The nanobody covered a largely acidic surface of a phage tail protein, made up of a short helix near the end of the target chain and the loops beside it. All structures and binding outcomes described here were predicted by computer, and none was measured.

Target sequence: MTLVGFKKMTIGIFDETGKIPAANQFVIEGKQDKGATVSAEITGLSKEPSKVYGSDIAYYVSQKGTGDVSVNFGLLDLPEEVNDKILGYATNESKISFLGKDTEPPYCAVLLESSDLSGESAMLAVFKGRFSRESINLNTLTNDAFEPDAEEYVFAAVASDADGEANGQSVAKYIGKEESSIAELKGLVFPAGE

Starting nanobody: EVQLLESGGGEVQPGGSLRLSCAASGFTVSKYTMSWYRQAPGKQREWVSTILSMGNLLYAESVKGRFTISRDNAKNTLYLQMSSLRAEDTAVYYCATKDPSKPSSSGPGGEDYWGQGTLVTVKP

Computed backbone of the complex, before any changes:
């Protein structure tokens, strides 16, 4: 599966009941253009194989499960409210945001919408994880043609503990246009309840 | 043995309302993803609505705002409340479910269990 373009990303923040109501969902519609890049790289989709040997020959190979699933996002101009919420920064009444020793990012879910090479709609979901950001770059202008870099976020995924088909899953994908499949994936990624 | 039995179909005027029922036996509706599909004469079966096992309510765009899916766990019954009915809603309506013990890979309309259907006719 070859994905081209990055149509939009939806971030959902789990509440204390394990749900993601609409008020906790944020849509980021970044497109590649002059000086703007939105990217996602997913790693850890497979475990290292384990083998059982007999007579110095690999007798059995097991590669069940995933490795440590992680997504590296390149995002440009993420709204500050969304940034602070997904990183767990505390914001006071004066809109001052703090990162300190007790900061803990909330669990989130993400849905990526893109296309394959034939133009078919493609969706990739990561059911549960936490965002982090290791650095903030501050650059002085050295010429008039400076273009801002995409900001890097790491999303460290864990397997979903939701009831139903998402239980135990880290990643899901769907390529197609069937309305029921698209709705089902969105419902699995962003559990809102009845 | 899993069985699904639809009822509540009939004739109705445009703008009218009907409630469809799907009585289930052999499993507990609250633990299964349950769906409604419909098929008009000469057309392919199309998805209408789903309630996920965890309770999320999903609707096709063509029915959103007019139809409401629900379930009654005490009666082991799935419902579809239809309102503001239009001629284009005329179809045989089916309830369907997936067996949660089986990975499903058959695509839309490939549920493991289906009812026999109930006819809804919206008069022109």
């Amino acid at each position: 599966m070859t994905l081209v373009g990055f149509k939009k990303m939806t971030i959902g923040i789990f509440d204390e009941t394990g749900k993601i109501p609409a008020a906790n969902q944020f849509v980021i519609e970044g497109k590649q253009d002059k000086g703007a890049t939105v990217s996602a790289e997913i790693t850890g989709l497979s475990k290292e194989p384990s083998k059982v040997y007999g007579s110095d020959i690999a007798y059995y190979v097991s590669q069940k499960g995933t490795g440590d699933v992680s997504v590296n996002f390149g995002l440009l101009d993420l709204p500050e409210e969304v940034n602070d919420k997904i990183l767990g920064y505390a914001t006071n009444e004066s809109k001052i945001s703090f990162l300190g020793k007790d900061t803990e990012p909330p669990y989130c879910a993400v849905l990526l919408e893109s296309s394959d090479l034939s133009g078919e709609s493609a969706m990739l979901a990561v059911f549960k994880g936490r965002f982090s950001r290791e650095s903030i770059n501050l650059n002085t202008l050295t010429n008039d043609a400076f273009e801002p870099d995409a900001e890097e976020y790491v999303f460290a995924a864990v397997a979903s503990d939701a009831d139903g088909e998402a239980n135990g899953q880290s990643v899901a994908k769907y390529i197609g246009k069937e309305e029921s499949s698209i709705a089902e994936l969105k419902g699995l990624v962003f559990p809102a309840g009845e | 043995e899993v069985q699904l039995l639809e009822s509540g179909g009939g004739e109705v005027q445009p703008g009218g309302s009907l409630r469809l029922s799907c009585a289930a036996s052999g499993f507990t509706v609250s633990k299964y993803t349950m769906s409604w599909y419909r098929q008009a004469p000469g057309k392919q079966r199309e998805w209408v609505s789903t309630i996920l096992s965890m309770g999320n309510l999903l609707y096709a765009e063509s029915v959103k705002g007019r139809f409401t899916i629900s379930r009654d766990n005490a009666k082991n019954t799935l419902y579809l409340q239809m309102s503001s009915l239009r001629a284009e809603d005329t179809a045989v309506y089916y309830c369907a479910t997936k067996d949660p013990s089986k990975p499903s890979s058959s695509g839309p309309g490939g549920e493991d269990y289906w009812g026999q259907g109930t006819l809804v006719t919206v008069k022109p």

Initially, the binder's Trp47, Leu52, Met54 and Leu58 rested on the target helix between Glu179 and Leu188. Asn56 of CDR2 hydrogen-bonded to the target backbone, and Lys98 of CDR3 formed a salt bridge with target Glu184. Each variant was compared with the parent sequence, the best design at that point.

In the modelled complex, the variant combining Gly55 to Ser and Leu57 to Asp bound less favorably than the parent sequence. Both CDR2 residues had lain beside target Glu194, and the variant could not be placed reliably. Repulsion between Asp57 and that glutamate, or loss of glycine's flexibility, may have been responsible.

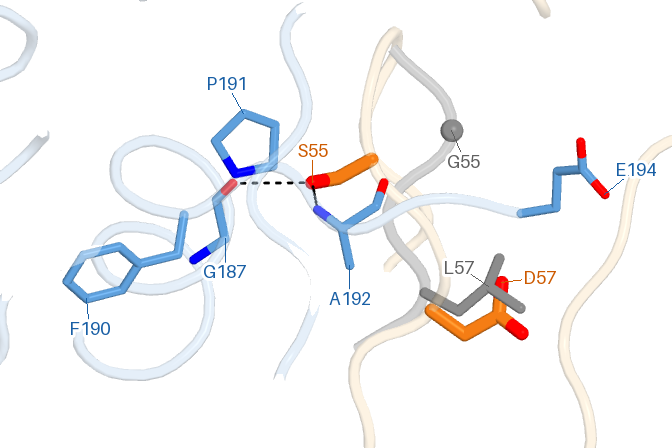
Gly55 to Ser and Leu57 to Asp near target Pro191 and Glu194, with old side chains gray, new ones orange and target residues blue. In every panel, a dashed line is a polar contact in that particular model; a bond that most other predictions lack is treated as absent in the text.

Lys98 to Arg and Glu111 to Met, both in CDR3, gave a far tighter predicted binder, which became the parent sequence. Arg98 kept the salt bridge to target Glu184 and added one to Glu165, plausibly because its broad guanidinium group could span both carboxylates. The binder's Leu52, Leu58 and Pro100 also gained contacts with this pair. Met111 made no lasting contact, although its contribution was not tested separately.

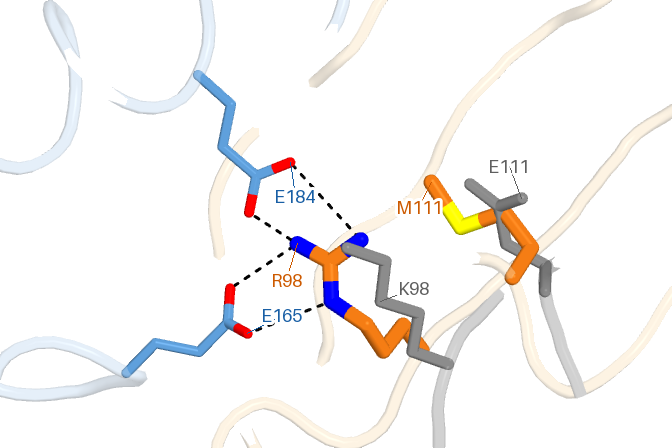
Lys98 to Arg and Glu111 to Met, with target Glu165 and Glu184.

The complex carrying Ile51 to Trp and Ser53 to Val was predicted to hold together more tightly, and both CDR2 substitutions were kept. Serine had only grazed target Gly164, whereas valine packed against Asp163 and Gly164, suggesting a closer fit to that loop. Trp51 had no stable target contact, but an indirect effect remained possible.

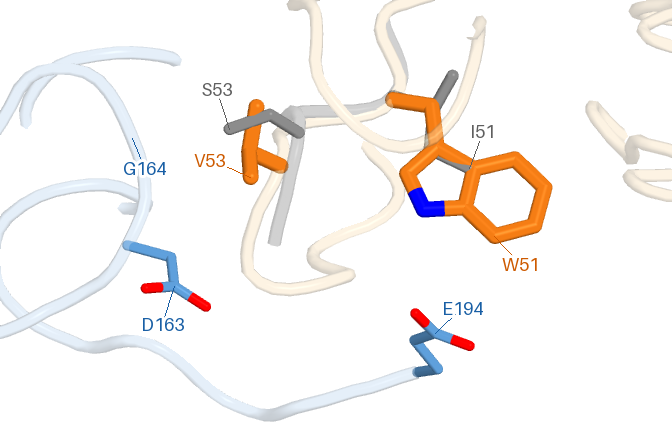
Ile51 to Trp and Ser53 to Val, with target Asp163, Gly164 and Glu194.

For Met54 to Asn, the computation gave tighter binding, and the substitution was carried forward. Methionine had lain against target Lys19, Ala162, Asp163 and Pro191. Asparagine retained the Pro191 contact and formed hydrogen bonds to the backbone of target Gly187 and, through its own backbone, to Lys19. A short polar residue apparently suited this site better.

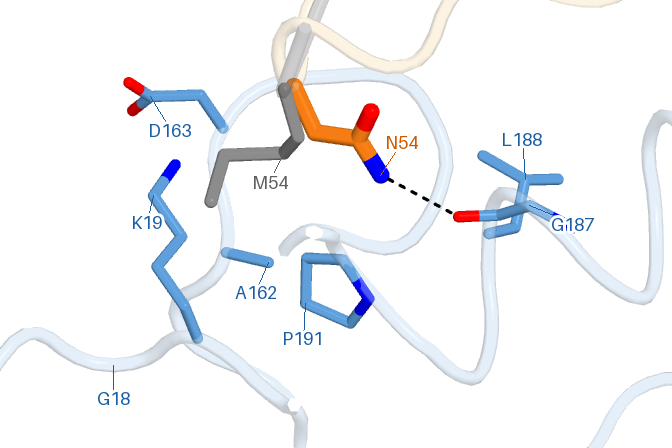
Met54 to Asn, with target Lys19, Gly187 and Pro191.

When the binder took on Asn56 to Trp, its predicted engagement was greatly impaired. Asparagine had hydrogen-bonded to the backbone of target Gly187, Phe190 and Ala192. Tryptophan leaned on Gly187 and Ala192 but made none of these bonds, a loss that packing seemingly could not offset.

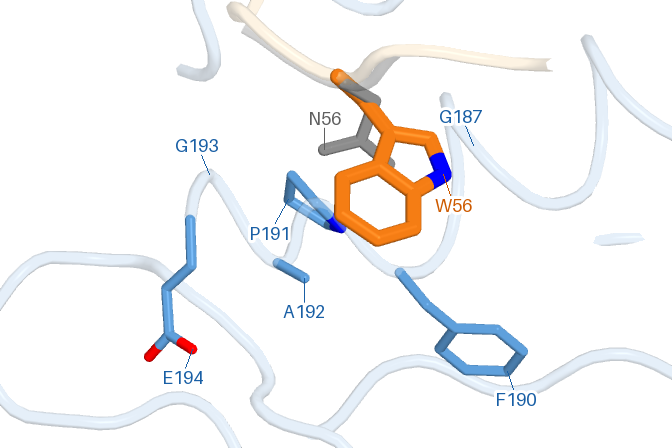
Asn56 to Trp, with target Gly187, Phe190 and Ala192.

Pairing Leu52 to Thr with Arg98 to Asn severely weakened modelled binding and left no reliable pose. Leucine had covered target Gly187 and Leu188, while arginine had bridged the two glutamates. The loss of either nonpolar surface or positive charge could have accounted for the result.

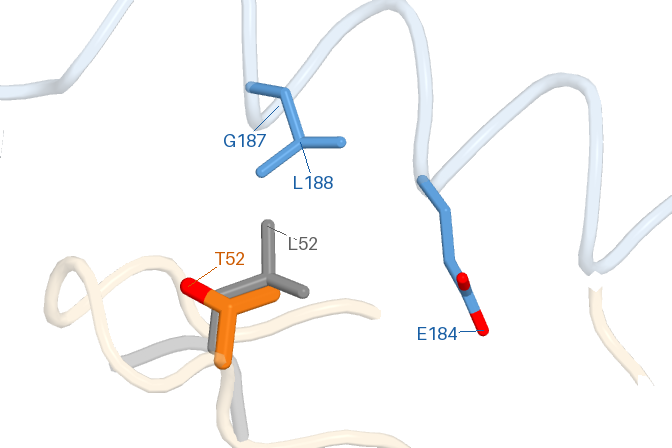
Leu52 to Thr, overlaid on the parent's pose, with target Glu184, Gly187 and Leu188.

In the modelled complex, the variant with Thr50 to Val and Asn56 to His bound far less favorably. Position 50 of CDR2 only brushed target Glu184 with either side chain. Histidine kept the hydrogen bond to target Phe190 but lost those to Gly187 and Ala192, making it the likelier cause.

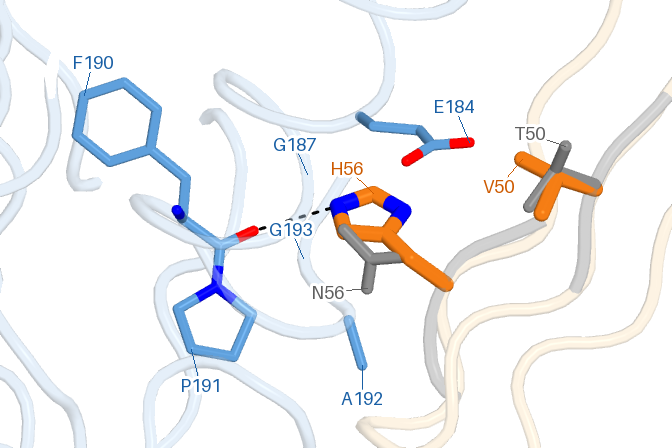
Thr50 to Val and Asn56 to His, with target Glu184, Gly187, Phe190 and Ala192.

Val53 to Arg produced a looser predicted binder than the parent sequence. Arginine touched target Gly164 but no longer Asp163, and formed no salt bridge despite the nearby acids. The binder's Asn54 also lost its hold on target Lys19 and Pro191, suggesting that the long side chain disturbed its neighbor.

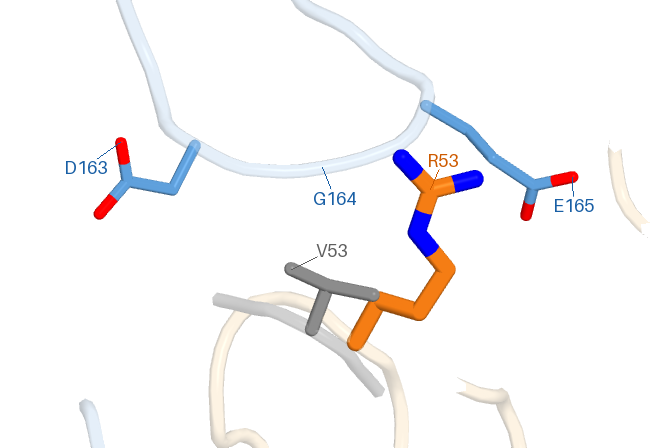
Val53 to Arg, with target Asp163, Gly164 and Glu165.

The complex carrying Val53 to Thr and Tyr59 to His was predicted to hold together less tightly. Threonine, similar to valine in shape but polar, merely skimmed target Asp163 and Gly164. This hinted that nonpolar character mattered, although position 59, without steady target contact before or after, may have acted indirectly.

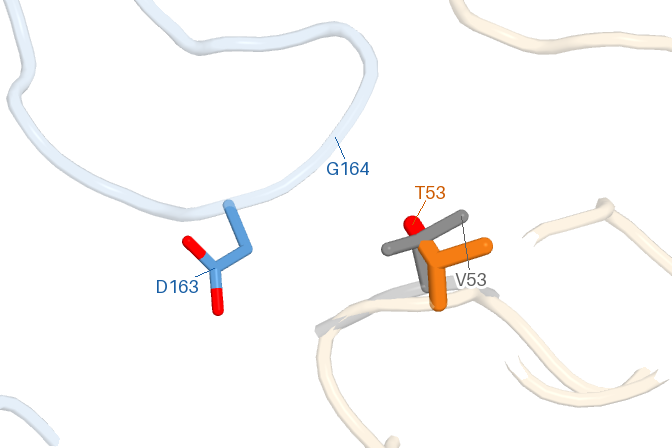
Val53 to Thr, with target Asp163 and Gly164.

For Leu52 to Ile with Arg98 to Tyr, computed binding was much weaker, and no dependable pose emerged. Tyrosine lacked the charge to pair with target Glu165 and Glu184, and isoleucine's branching may have fitted poorly against Gly187 and Leu188. The two effects could not be separated.

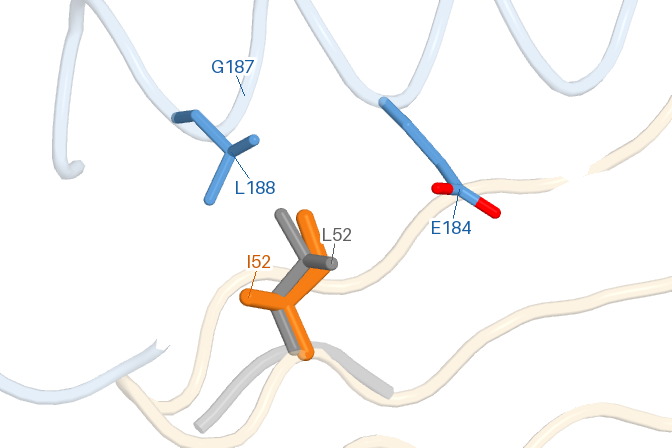
Leu52 to Ile, overlaid on the parent's pose, with target Glu184, Gly187 and Leu188.

When the binder took on Asn54 to Arg, its expected engagement fell sharply. Arginine packed on target Ala162, Asp163 and Pro191, much as methionine had, and hydrogen-bonded to the Gly18 backbone. However, the bonds to Lys19 and Gly187 disappeared, and the binder's Val53 lost contact with target Asp163.

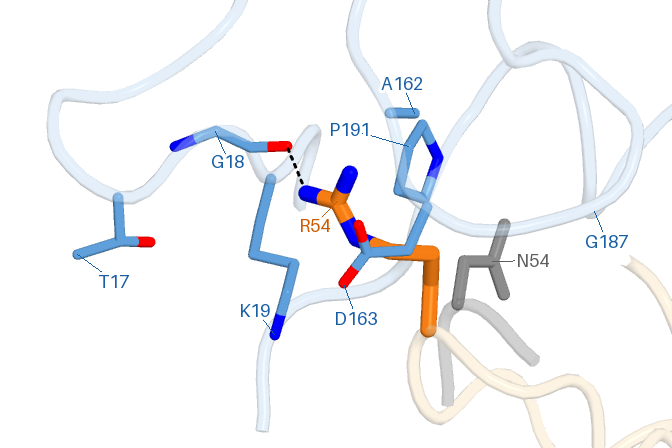
Asn54 to Arg, with target Gly18, Lys19, Asp163 and Gly187.

Asn54 to Tyr weakened modelled binding. The ring rested on target Asp163 without replacing asparagine's hydrogen bonds. In the binder, Val53 lost its packing and Asn56 its bond to target Gly187, so bulk at position 54 appeared to unsettle the surrounding CDR2.

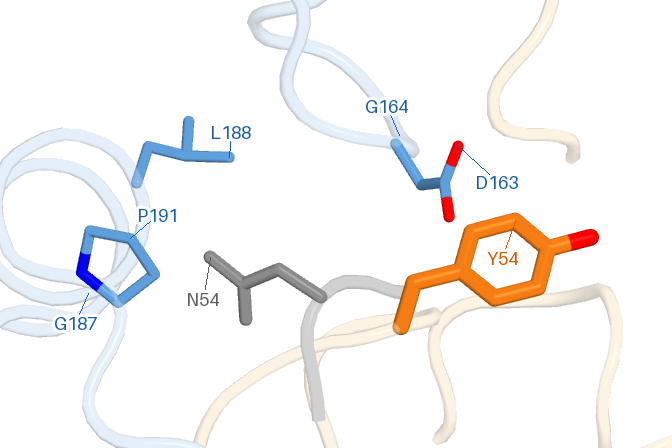
Asn54 to Tyr, with target Asp163, Gly164 and Gly187.

In the modelled complex, the variant with Thr50 to His and Val53 to Tyr bound less favorably. Both residues gained hydrogen bonds to the target backbone, histidine at Ser180 and tyrosine at Asp163, Glu165 and Ala166. Yet the binder's Leu52, Asn54 and Leu58 lost packing against target Leu188, Pro191 and Glu184, respectively. The larger residues may have displaced contacts worth more than those they added.

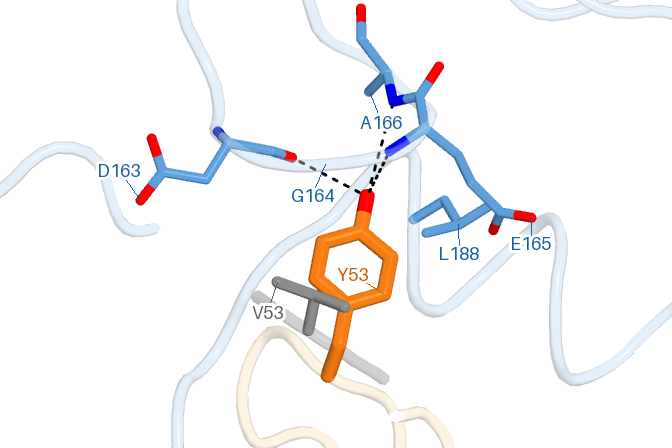
Val53 to Tyr, with target Asp163 through Ala166 and Leu188.

Leu58 to Lys gave a looser predicted binder. Leucine had spanned Ala183 and Glu184 on the target helix, whereas lysine touched only Ala183 and formed no salt bridge. This site seemed to reward nonpolar packing over complementary charge.

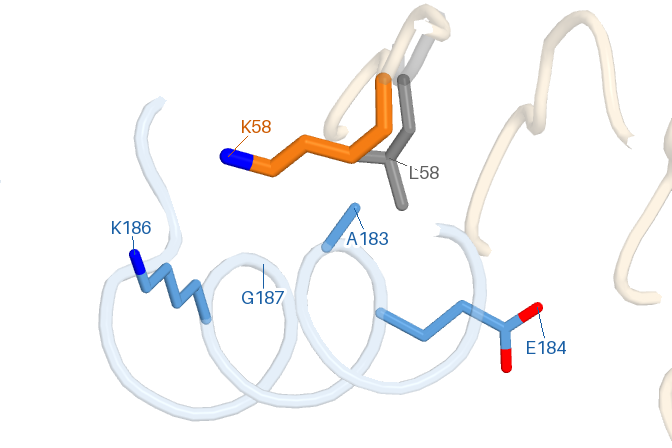
Leu58 to Lys, with target Ala183, Glu184 and Lys186.

The complex carrying Asn54 to Tyr and Leu58 to Ile was predicted to hold together far less tightly. Tyrosine again forfeited asparagine's hydrogen bonds. Isoleucine kept contact with target Ala183 and Glu184, but the binder's Leu52 came away from target Leu188. Because tyrosine alone had cost less, isoleucine probably added to the penalty.

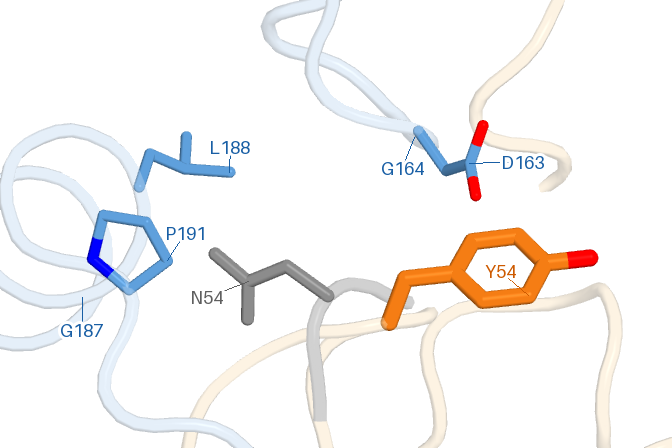
Asn54 to Tyr in the double variant, with target Asp163, Gly187 and Leu188.

For Tyr32 to Arg in CDR1 with Ser101 to Gly in CDR3, computed binding was essentially unaltered, and the parent sequence was retained. Neither original residue had engaged the target steadily, and afterwards only Gly101 grazed it, at Glu165.

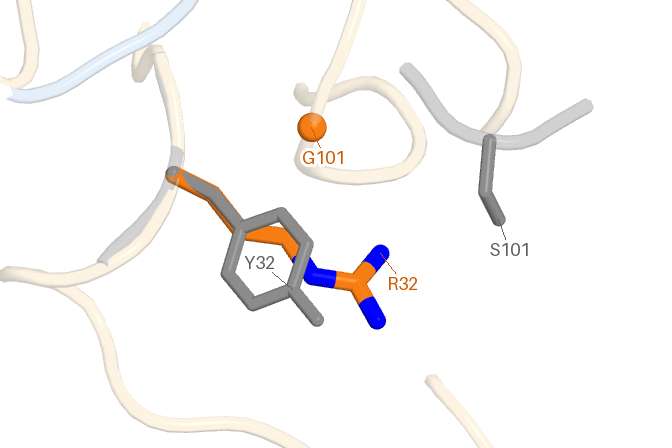
Tyr32 to Arg and Ser101 to Gly, with the parent overlaid on the variant's pose and no target residue near enough to draw.

The best design overall thus carried Ile51 to Trp, Ser53 to Val, Met54 to Asn, Lys98 to Arg and Glu111 to Met. Its interface was modelled with confidence, and its predicted binding far exceeded that of the starting nanobody.

Final sequence: EVQLLESGGGEVQPGGSLRLSCAASGFTVSKYTMSWYRQAPGKQREWVSTWLVNGNLLYAESVKGRFTISRDNAKNTLYLQMSSLRAEDTAVYYCATRDPSKPSSSGPGGMDYWGQGTLVTVKP

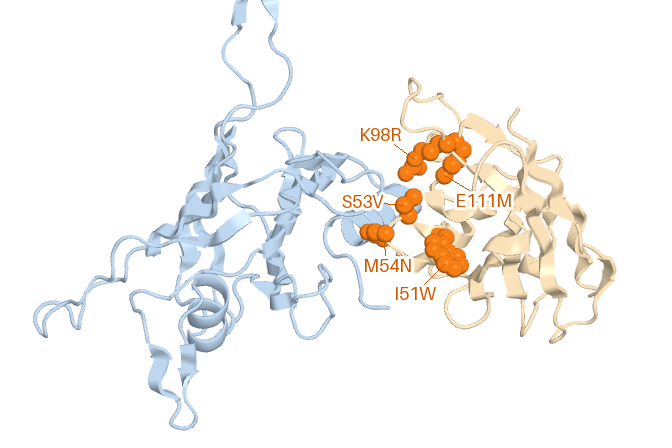
The final complex, with the target pale blue, the binder pale orange and the substituted side chains as orange spheres.

Taken together, the predictions favored a binder with arginine at 98 to bridge target Glu165 and Glu184, and asparagines at 54 and 56 to hydrogen-bond with the backbone at and beyond the end of the target helix. They also favored compact, nonpolar valine at 53 against target Asp163 and Gly164, and leucines at 52 and 58 on the helix, alongside the unvaried framework Trp47. The evidence for positions 52 and 98 came only from paired substitutions. The predictions disfavored long or aromatic residues at 53, 54 and 56, even where these made new contacts, and positive charges placed in the interface without a salt-bridge partner.